The site on the UPF0102 protein GXY50_07380, from a Syntrophomonadaceae bacterium, poses a mixed chemical problem. Aromatic and aliphatic side chains lie among arginines, lysines and asparagines, so a binder has to cover greasy surface while accommodating polar groups that would otherwise be in water. Here an 89-residue minibinder meets that site. All structures and binding effects below, however reasonable they look, are computed rather than measured.

Target: MKREIGRRAEELAVEHLIGQRYVIIERNFRCRWGEIDIICRKDGVLVFVEVRSKRSERFGSPEESINYNKMSKIRKTAFEYLNERNLRIKEIRFDFIGIDFQSRQPIIKHIEGAF

Starting binder: SREYTYEEALNIMENAIAVLPKPEEIFEYIVESPNFDVLVEAFGKLVAEQPESYIKRVLASFEISIKNDPENKGKIEAIQKKVIEKILQ

The two are predicted to dock like this:
């Protein structure tokens, strides 16, 4: 059940990003440090996206709910990705996308540079 | 296992500086690498080109790294020596 909601959330996040003119590069990149849900690009910026979903009455904010250890793991995973793909990147960003399924229409909250 | 060229080491260290917020994590990567010498050279060059605020963070991080990883004190000190050398050039 949680896997199904997470998959739905990721699909909605991808649709949102495409609708906002991001180009999706890769999904579910994994290494020994962790995983990154979505890797995308817009206007010369490489963006690493963490996707969350919830069914409760409210989201936690990215600042309230993002563990420093989790952020560190995402950044280490991004470092591995850049090296594995031999990328030279001038501009990198880490985003958060939250999907709230409490309403009939899911609510999407996209925070650029969330961490 | 393959030896990095200097240009490859520069790219890797540019990525490390861009993505890893704690200099200690960069030191850990360098210390663990079979390409230690070329990564140290590349890192030193790139740090010398950074804003003063970043340079200060790097310089402050060597003591923290040695405290957290005393087994690699010698290698961490080699990184420190190279960074200082490049800053003074």
């Amino acid at each position: 059940m949680k896997r199904e909601i997470g998959r739905r959330a990721e699909e909605l996040a991808v649709e949102h990003l495409i609708g906002q003119r991001y180009v999706i590069i890769e999904r579910n990149f994994r290494c020994r440090w962790g995983e990154i849900d979505i890797i995308c690009r817009k206007d010369g910026v490489l963006v690493f996206v963490e996707v969350r979903s919830k069914r409760s009455e409210r989201f936690g904010s990215p600042e309230e709910s993002i563990n420093y250890n989790k952020m560190s793991k995402i950044r280490k995973t991004a470092f591995e990705y850049l090296n594995e793909r031999n990328l030279r990147i001038k501009e990198i960003r880490f985003d958060f996308i939250g999907i709230d399924f409490q309403s009939r229409q899911p609510i999407i909250k996209h925070i650029e540079g969330a961490f | 296992s393959r030896e990095y060229t200097y240009e490859e080491a520069l790219n890797i260290m540019e990525n490390a500086i861009a993505v890893l917020p704690k200099p200690e994590e960069i030191f850990e990567y360098i210390v663990e690498s079979p390409n230690f010498d070329v990564l140290v050279e590349a890192f030193g060059k790139l740090v010398a080109e950074q804003p003063e605020s970043y340079i200060k963070r790097v310089l402050a991080s060597f003591e923290i790294s040695i405290k957290n990883d005393p087994e690699n004190k010698g290698k961490i000190e080699a990184i420190q020596k190279k960074v200082i050398e490049k800053i003074l050039q």

At the start, the binder's Ile12, Asn15, Ala16 and Val19 in helix 1, Leu20 in the following loop and Tyr29 in helix 2 gather around the target's Phe79. Each trial swaps binder residues in the reference, the best design so far, and the partners named for them belong to the target.

Trial 1, A16D, is expected to hurt badly. Ala16 lies against the target's Phe79, and the variant cannot be placed reliably. A carboxylate beside that ring would probably lose water without gaining a partner.

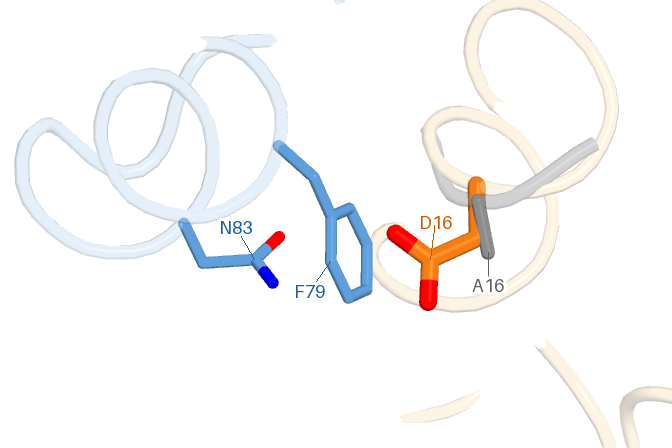
A16D laid onto the reference pose near target Phe79 and Asn83, with the old side chain gray, the new one orange and target residues blue. Dashes in these pictures mark polar contacts in a single prediction; only those that persist from model to model count as bonds in the text.

Trial 2 combines N11R, N15D and A18I, and ranks far lower. Binder Asn11 and Asn15 both hydrogen-bond to the backbone of target Leu87, and Asn15 also bonds to Asn83, while Ala18 grazes Arg75 and Ile92. No dependable complex emerges. Aspartate lacks the amide's hydrogen-bond donor, which may matter, but no swap is isolated.

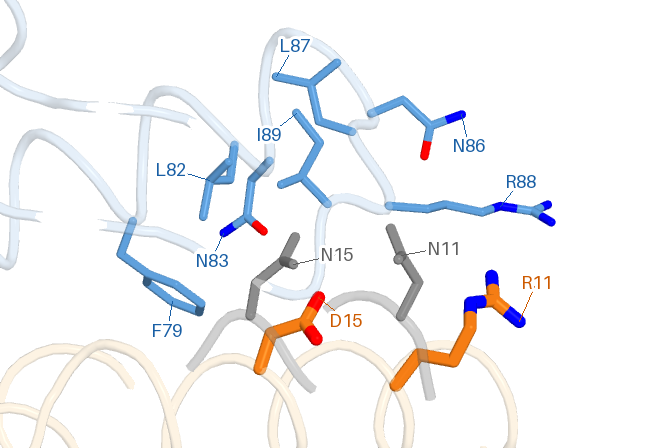
N15D and N11R beside target Phe79, Asn83, Leu87 and Arg88.

With N15M, V19I, L20I and Y29L in trial 3, predicted affinity decreases sharply. All four original residues touch the target's Phe79. Reshaping so much of its surroundings while removing the Asn15 amide could spoil the fit, though the new arrangement is too uncertain to tell.

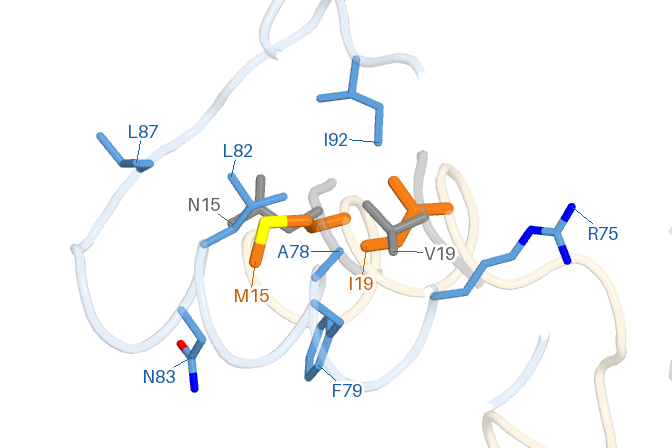
V19I and N15M with target Arg75, Phe79, Leu82 and Ile92.

Trial 4 brings in N15Y, A16F, A18W and E32W, and ranks far worse. Binder Glu32 has no lasting partner, but the other three face the target from helix 1. The variant finds no convincing position, perhaps because large rings crowd a closely approaching helix.

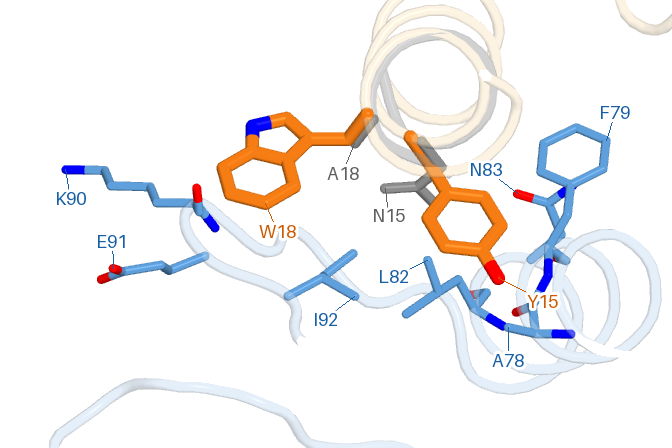
N15Y and A18W laid onto the reference pose, near target Phe79, Asn83, Lys90 and Ile92.

Trial 5, N11A, leaves predicted affinity about the same. The hydrogen bond to the target's Leu87 backbone gives way to contact with Arg88, so that bond seems dispensable or compensated. The starting design remains the reference.

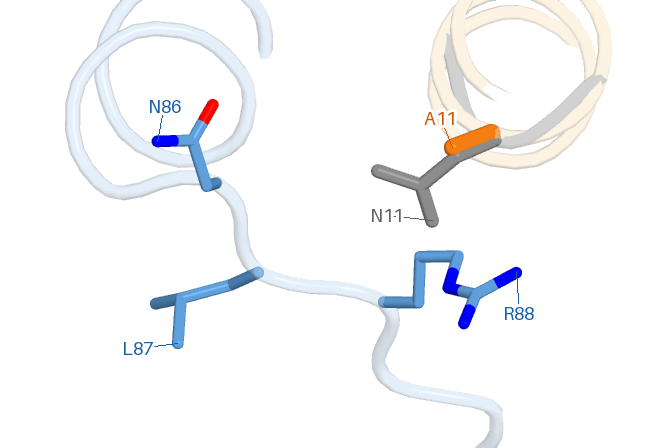
N11A beside target Asn86, Leu87 and Arg88.

Trial 6 makes N11D, L20Y and G74K, and is expected to enhance affinity. Tyr20 keeps leucine's contacts with target Lys76 and Phe79 and adds Arg75, plausibly because a broad ring suits the long stems of basic side chains. Asp11 gives up the Leu87 bond and only brushes Arg88, binder Glu25 loses its hydrogen bond to target Ser72, and position 74 in the binder's helix 5 has no steady partner either way. Tyrosine is an appealing explanation, but the credit belongs to the set, and all three swaps carry forward.

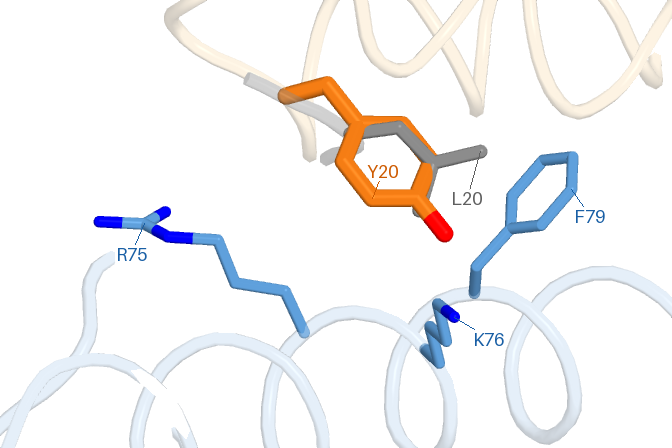
L20Y with target Arg75, Lys76 and Phe79.

In trial 7, A18V alone ranks higher and joins the reference. Both side chains rest against the target's Ile92, and valine's extra methyl groups probably cover it more fully. In this new reference, binder Asp11 also forms a salt bridge with target Arg88.

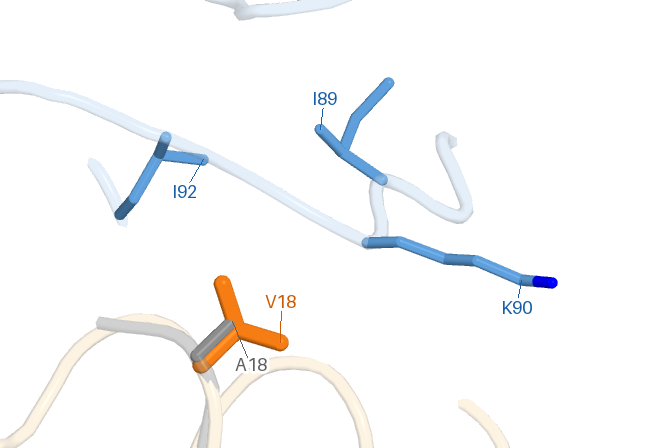
A18V near target Ile89, Lys90 and Ile92.

Trial 8, with D11E, I12Y and N15V, is expected to reduce affinity greatly. The swaps alter the residue pairing with target Arg88, enlarge a neighbour of Phe79 and remove the amide bonding to Asn83 and Leu87. Any could be responsible, and there is no trustworthy pose to distinguish them.

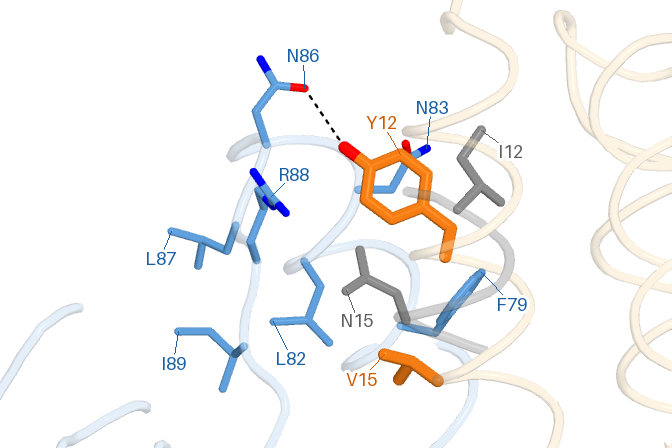
N15V and I12Y with target Phe79, Leu82, Asn83 and Leu87.

N15Q, Y20R, E25D and Y29W make up trial 9, which ranks much worse. Binder Tyr20 lies against target Arg75 and Lys76, where an arginine might be repelled, and Asn15 and Tyr29 both border Phe79, while Glu25 is peripheral. The variant's placement is unresolved, so repulsion is only a guess.

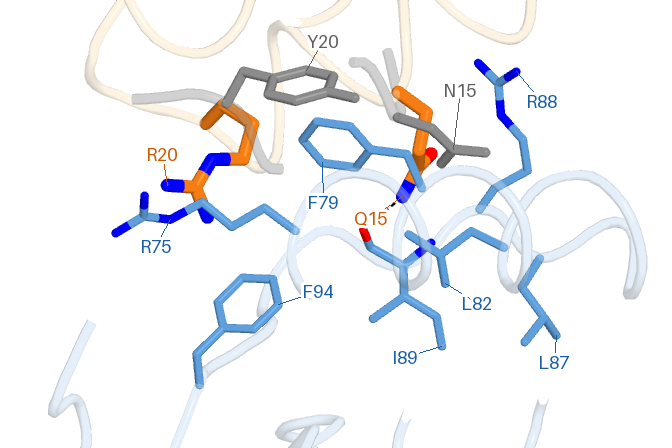
N15Q and Y20R near target Arg75, Phe79, Leu82 and Leu87.

Trial 10 introduces N15S, V18L, V19T and K22E, and predicted affinity decreases steeply. No clear binding mode appears. Serine may be too short for Asn15's hydrogen bonds, and threonine brings a hydroxyl to where Val19 meets target Phe79 and Ile92. Changing Val18, beside Ile92, or Lys22, which skims Tyr68, could also contribute.

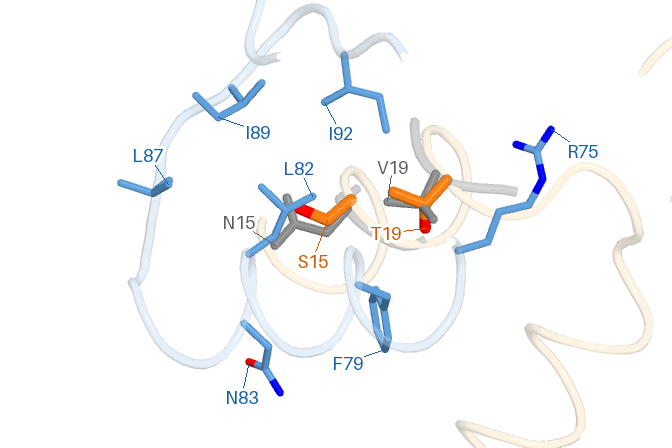
V19T and N15S with target Arg75, Phe79, Asn83 and Ile92.

Trial 11 carries V18I, V19L and E25D, and ranks far lower. Ile18 still meets target Ile92, and Asp25 stays marginal. Leu19 keeps its backbone bond to Arg75 and reaches further, to the target's Ala78, Leu82 and Phe94, but both it and binder Tyr20 lose their packing against Arg75. The longer side chain may shift the binder's seating, a reminder that touching more residues need not mean fitting better.

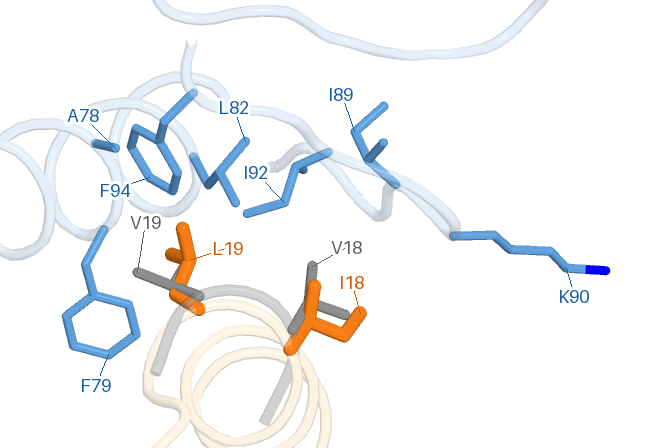
V19L and V18I among target Ala78, Phe79, Leu82, Ile92 and Phe94.

Trial 12, with Y6F, E14K, N15R and V31I, is expected to help. Arg15 retains asparagine's contacts with target Phe79 and Leu82 and its hydrogen bonds to Asn83 and the Leu87 backbone. It also lies along Asn83 and Asn86 and gains a hydrogen bond to Asn86. A hydrocarbon stem ending in several donors seems well matched to this boundary between greasy and polar surface. The other three positions make no lasting target contact, so Arg15 is the likeliest contributor, although it is not tested alone. All four swaps enter the reference.

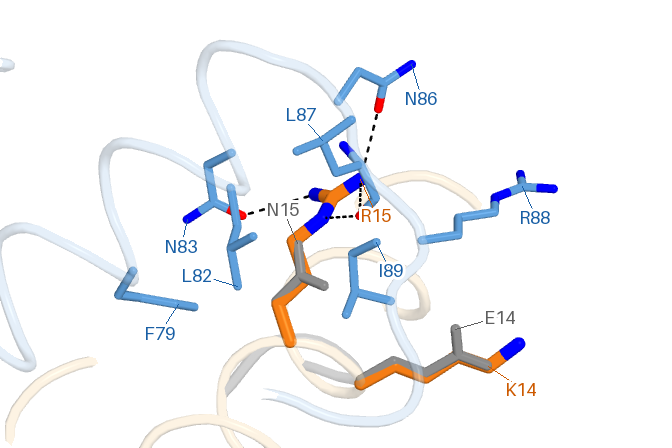
N15R and E14K with target Phe79, Leu82, Asn83, Asn86 and Leu87.

In trial 13, F6Y, R15K, I31T and I87L together rank far worse. Of these binder positions, only 15 is at the interface. Lys15 still lies against target Phe79, Leu82 and Asn83, but trades arginine's hydrogen bonds for bonding to the Leu82 backbone, and binder Asp11 loses its salt bridge to Arg88. Positive charge alone apparently does not replace the guanidinium group.

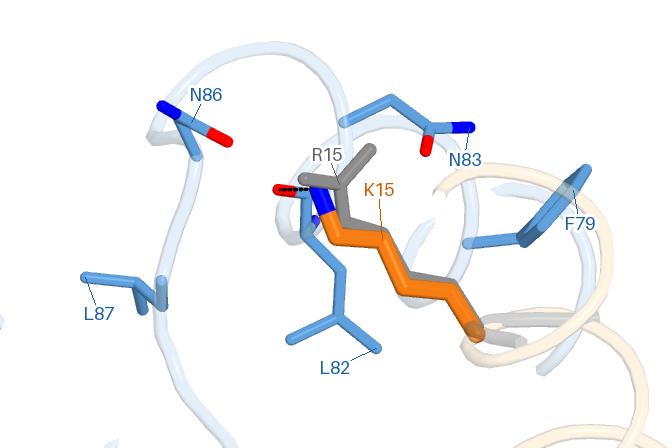
R15K beside target Phe79, Leu82, Asn83, Asn86 and Leu87.

Trial 14 applies R15S, V18K and V19D, and is expected to hurt severely. It removes Arg15's reach and puts charges in place of both valines touching target Ile92. The modelled complex is unreliable, consistent with losing polar and hydrophobic anchors together.

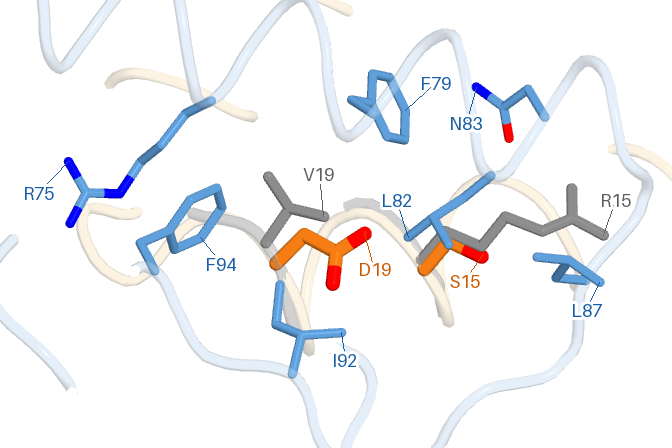
R15S and V19D laid onto the reference pose, near target Arg75, Phe79, Asn83 and Ile92.

With R15K, P21G, G44A and A78K, trial 15 ranks much lower. Lys15 stays against target Phe79, Leu82 and Asn83 without arginine's hydrogen bonds, and the salt bridge to Arg88 disappears again. Gly21 retains little of proline's contact with Arg75 and may loosen the loop. Binder positions 44 and 78 remain off the interface.

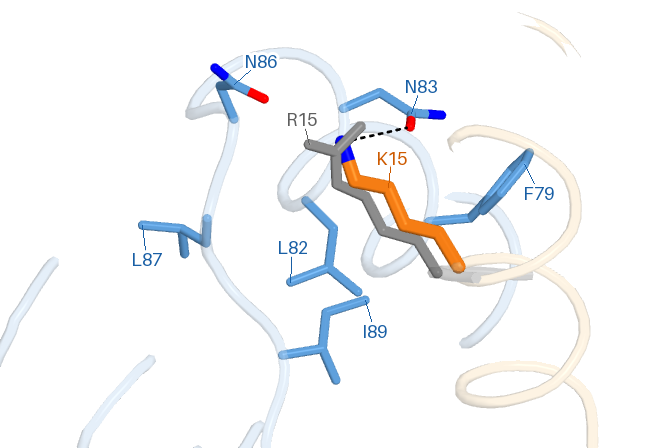
R15K with target Phe79, Asn83, Asn86 and Leu87.

Trial 16 makes D11Q, I12F, E25S and E28I, and is expected to reduce affinity substantially. Neutral Gln11 merely grazes target Arg88 where aspartate formed a salt bridge, and Phe12 meets Asn83 where isoleucine met Phe79. Binder positions 25 and 28 have no steady partners, so the first two swaps are the likelier causes.

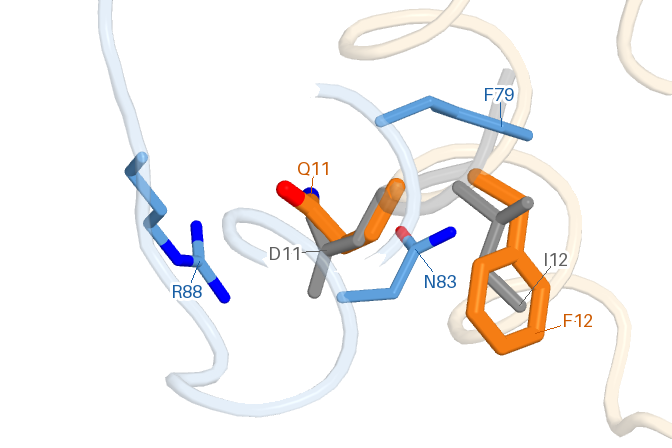
I12F and D11Q near target Phe79, Asn83 and Arg88.

For R15K, V18K, V19I and Y20F in trial 17, predicted affinity decreases markedly. Phe20 keeps tyrosine's partners, and Ile19 adds contact with target Leu82 and a backbone bond to Arg75. Lys15, however, loses arginine's hydrogen bonds, and Lys18 only skims Ile89, Lys90 and Ile92. Those losses probably outweigh the gains.

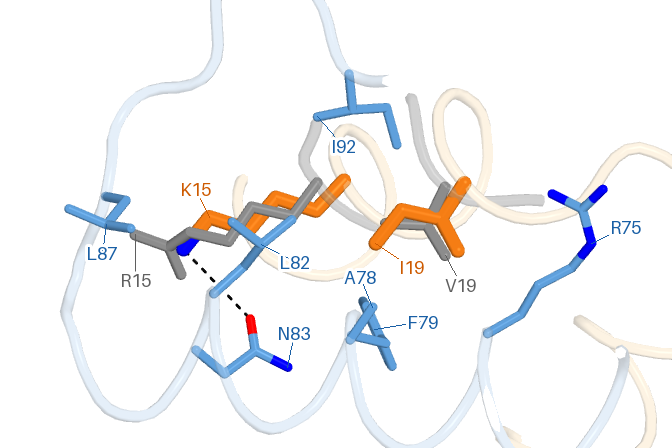
R15K and V19I with target Arg75, Phe79, Leu82 and Ile92.

Trial 18, A60S, ranks about level with the reference and is not kept. The position is in the binder's helix 4, where neither side chain steadily engages the target.

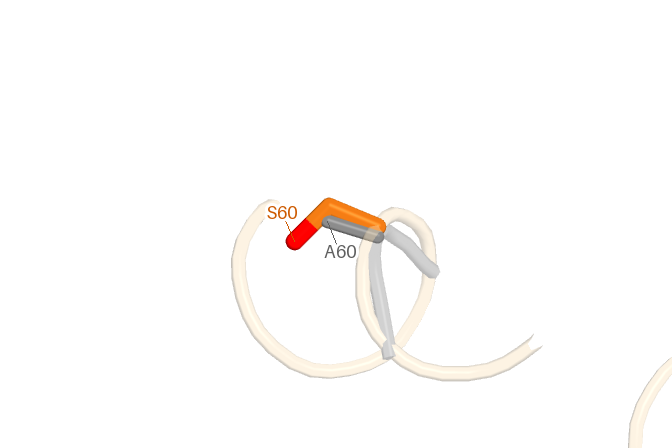
A60S, with no target residue close enough to be drawn.

The best design overall is the one from trial 12, which carries Y6F, N11D, E14K, N15R, A18V, L20Y, V31I and G74K. It ranks far higher than the start, and its interface is predicted with confidence.

Final binder: SREYTFEEALDIMKRAIVVYPKPEEIFEYIIESPNFDVLVEAFGKLVAEQPESYIKRVLASFEISIKNDPENKKKIEAIQKKVIEKILQ

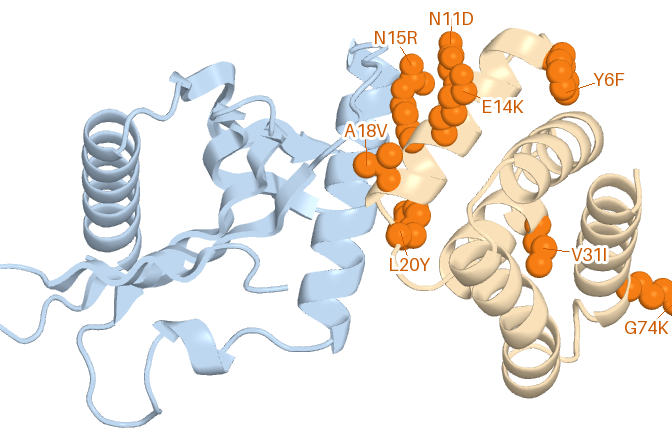
The final complex, with the target pale blue, the binder pale orange and side chains that differ from the start as orange spheres.

The predictions favor a binder that surrounds the target's Phe79 with Ile12, Ala16, Val19, Tyr20, Tyr29 and the stem of Arg15. Position 16 appears to need a small, uncharged side chain, and valines at 18 and 19 suit the target's Ile92, with Val18 the only gain shown by a single swap. An aromatic ring at 20 and proline at 21 are favored against target Arg75. At the polar edge, the preferred arrangement is arginine at 15, bonding to Asn83, Asn86 and the Leu87 backbone, with aspartate at 11 opposite Arg88.

The predictions disfavor aspartate at binder position 16. On the weaker evidence of combined swaps, they also argue against lysine at 15 or 18, aromatic bulk at 12 or 16, and larger or more polar replacements for Val19.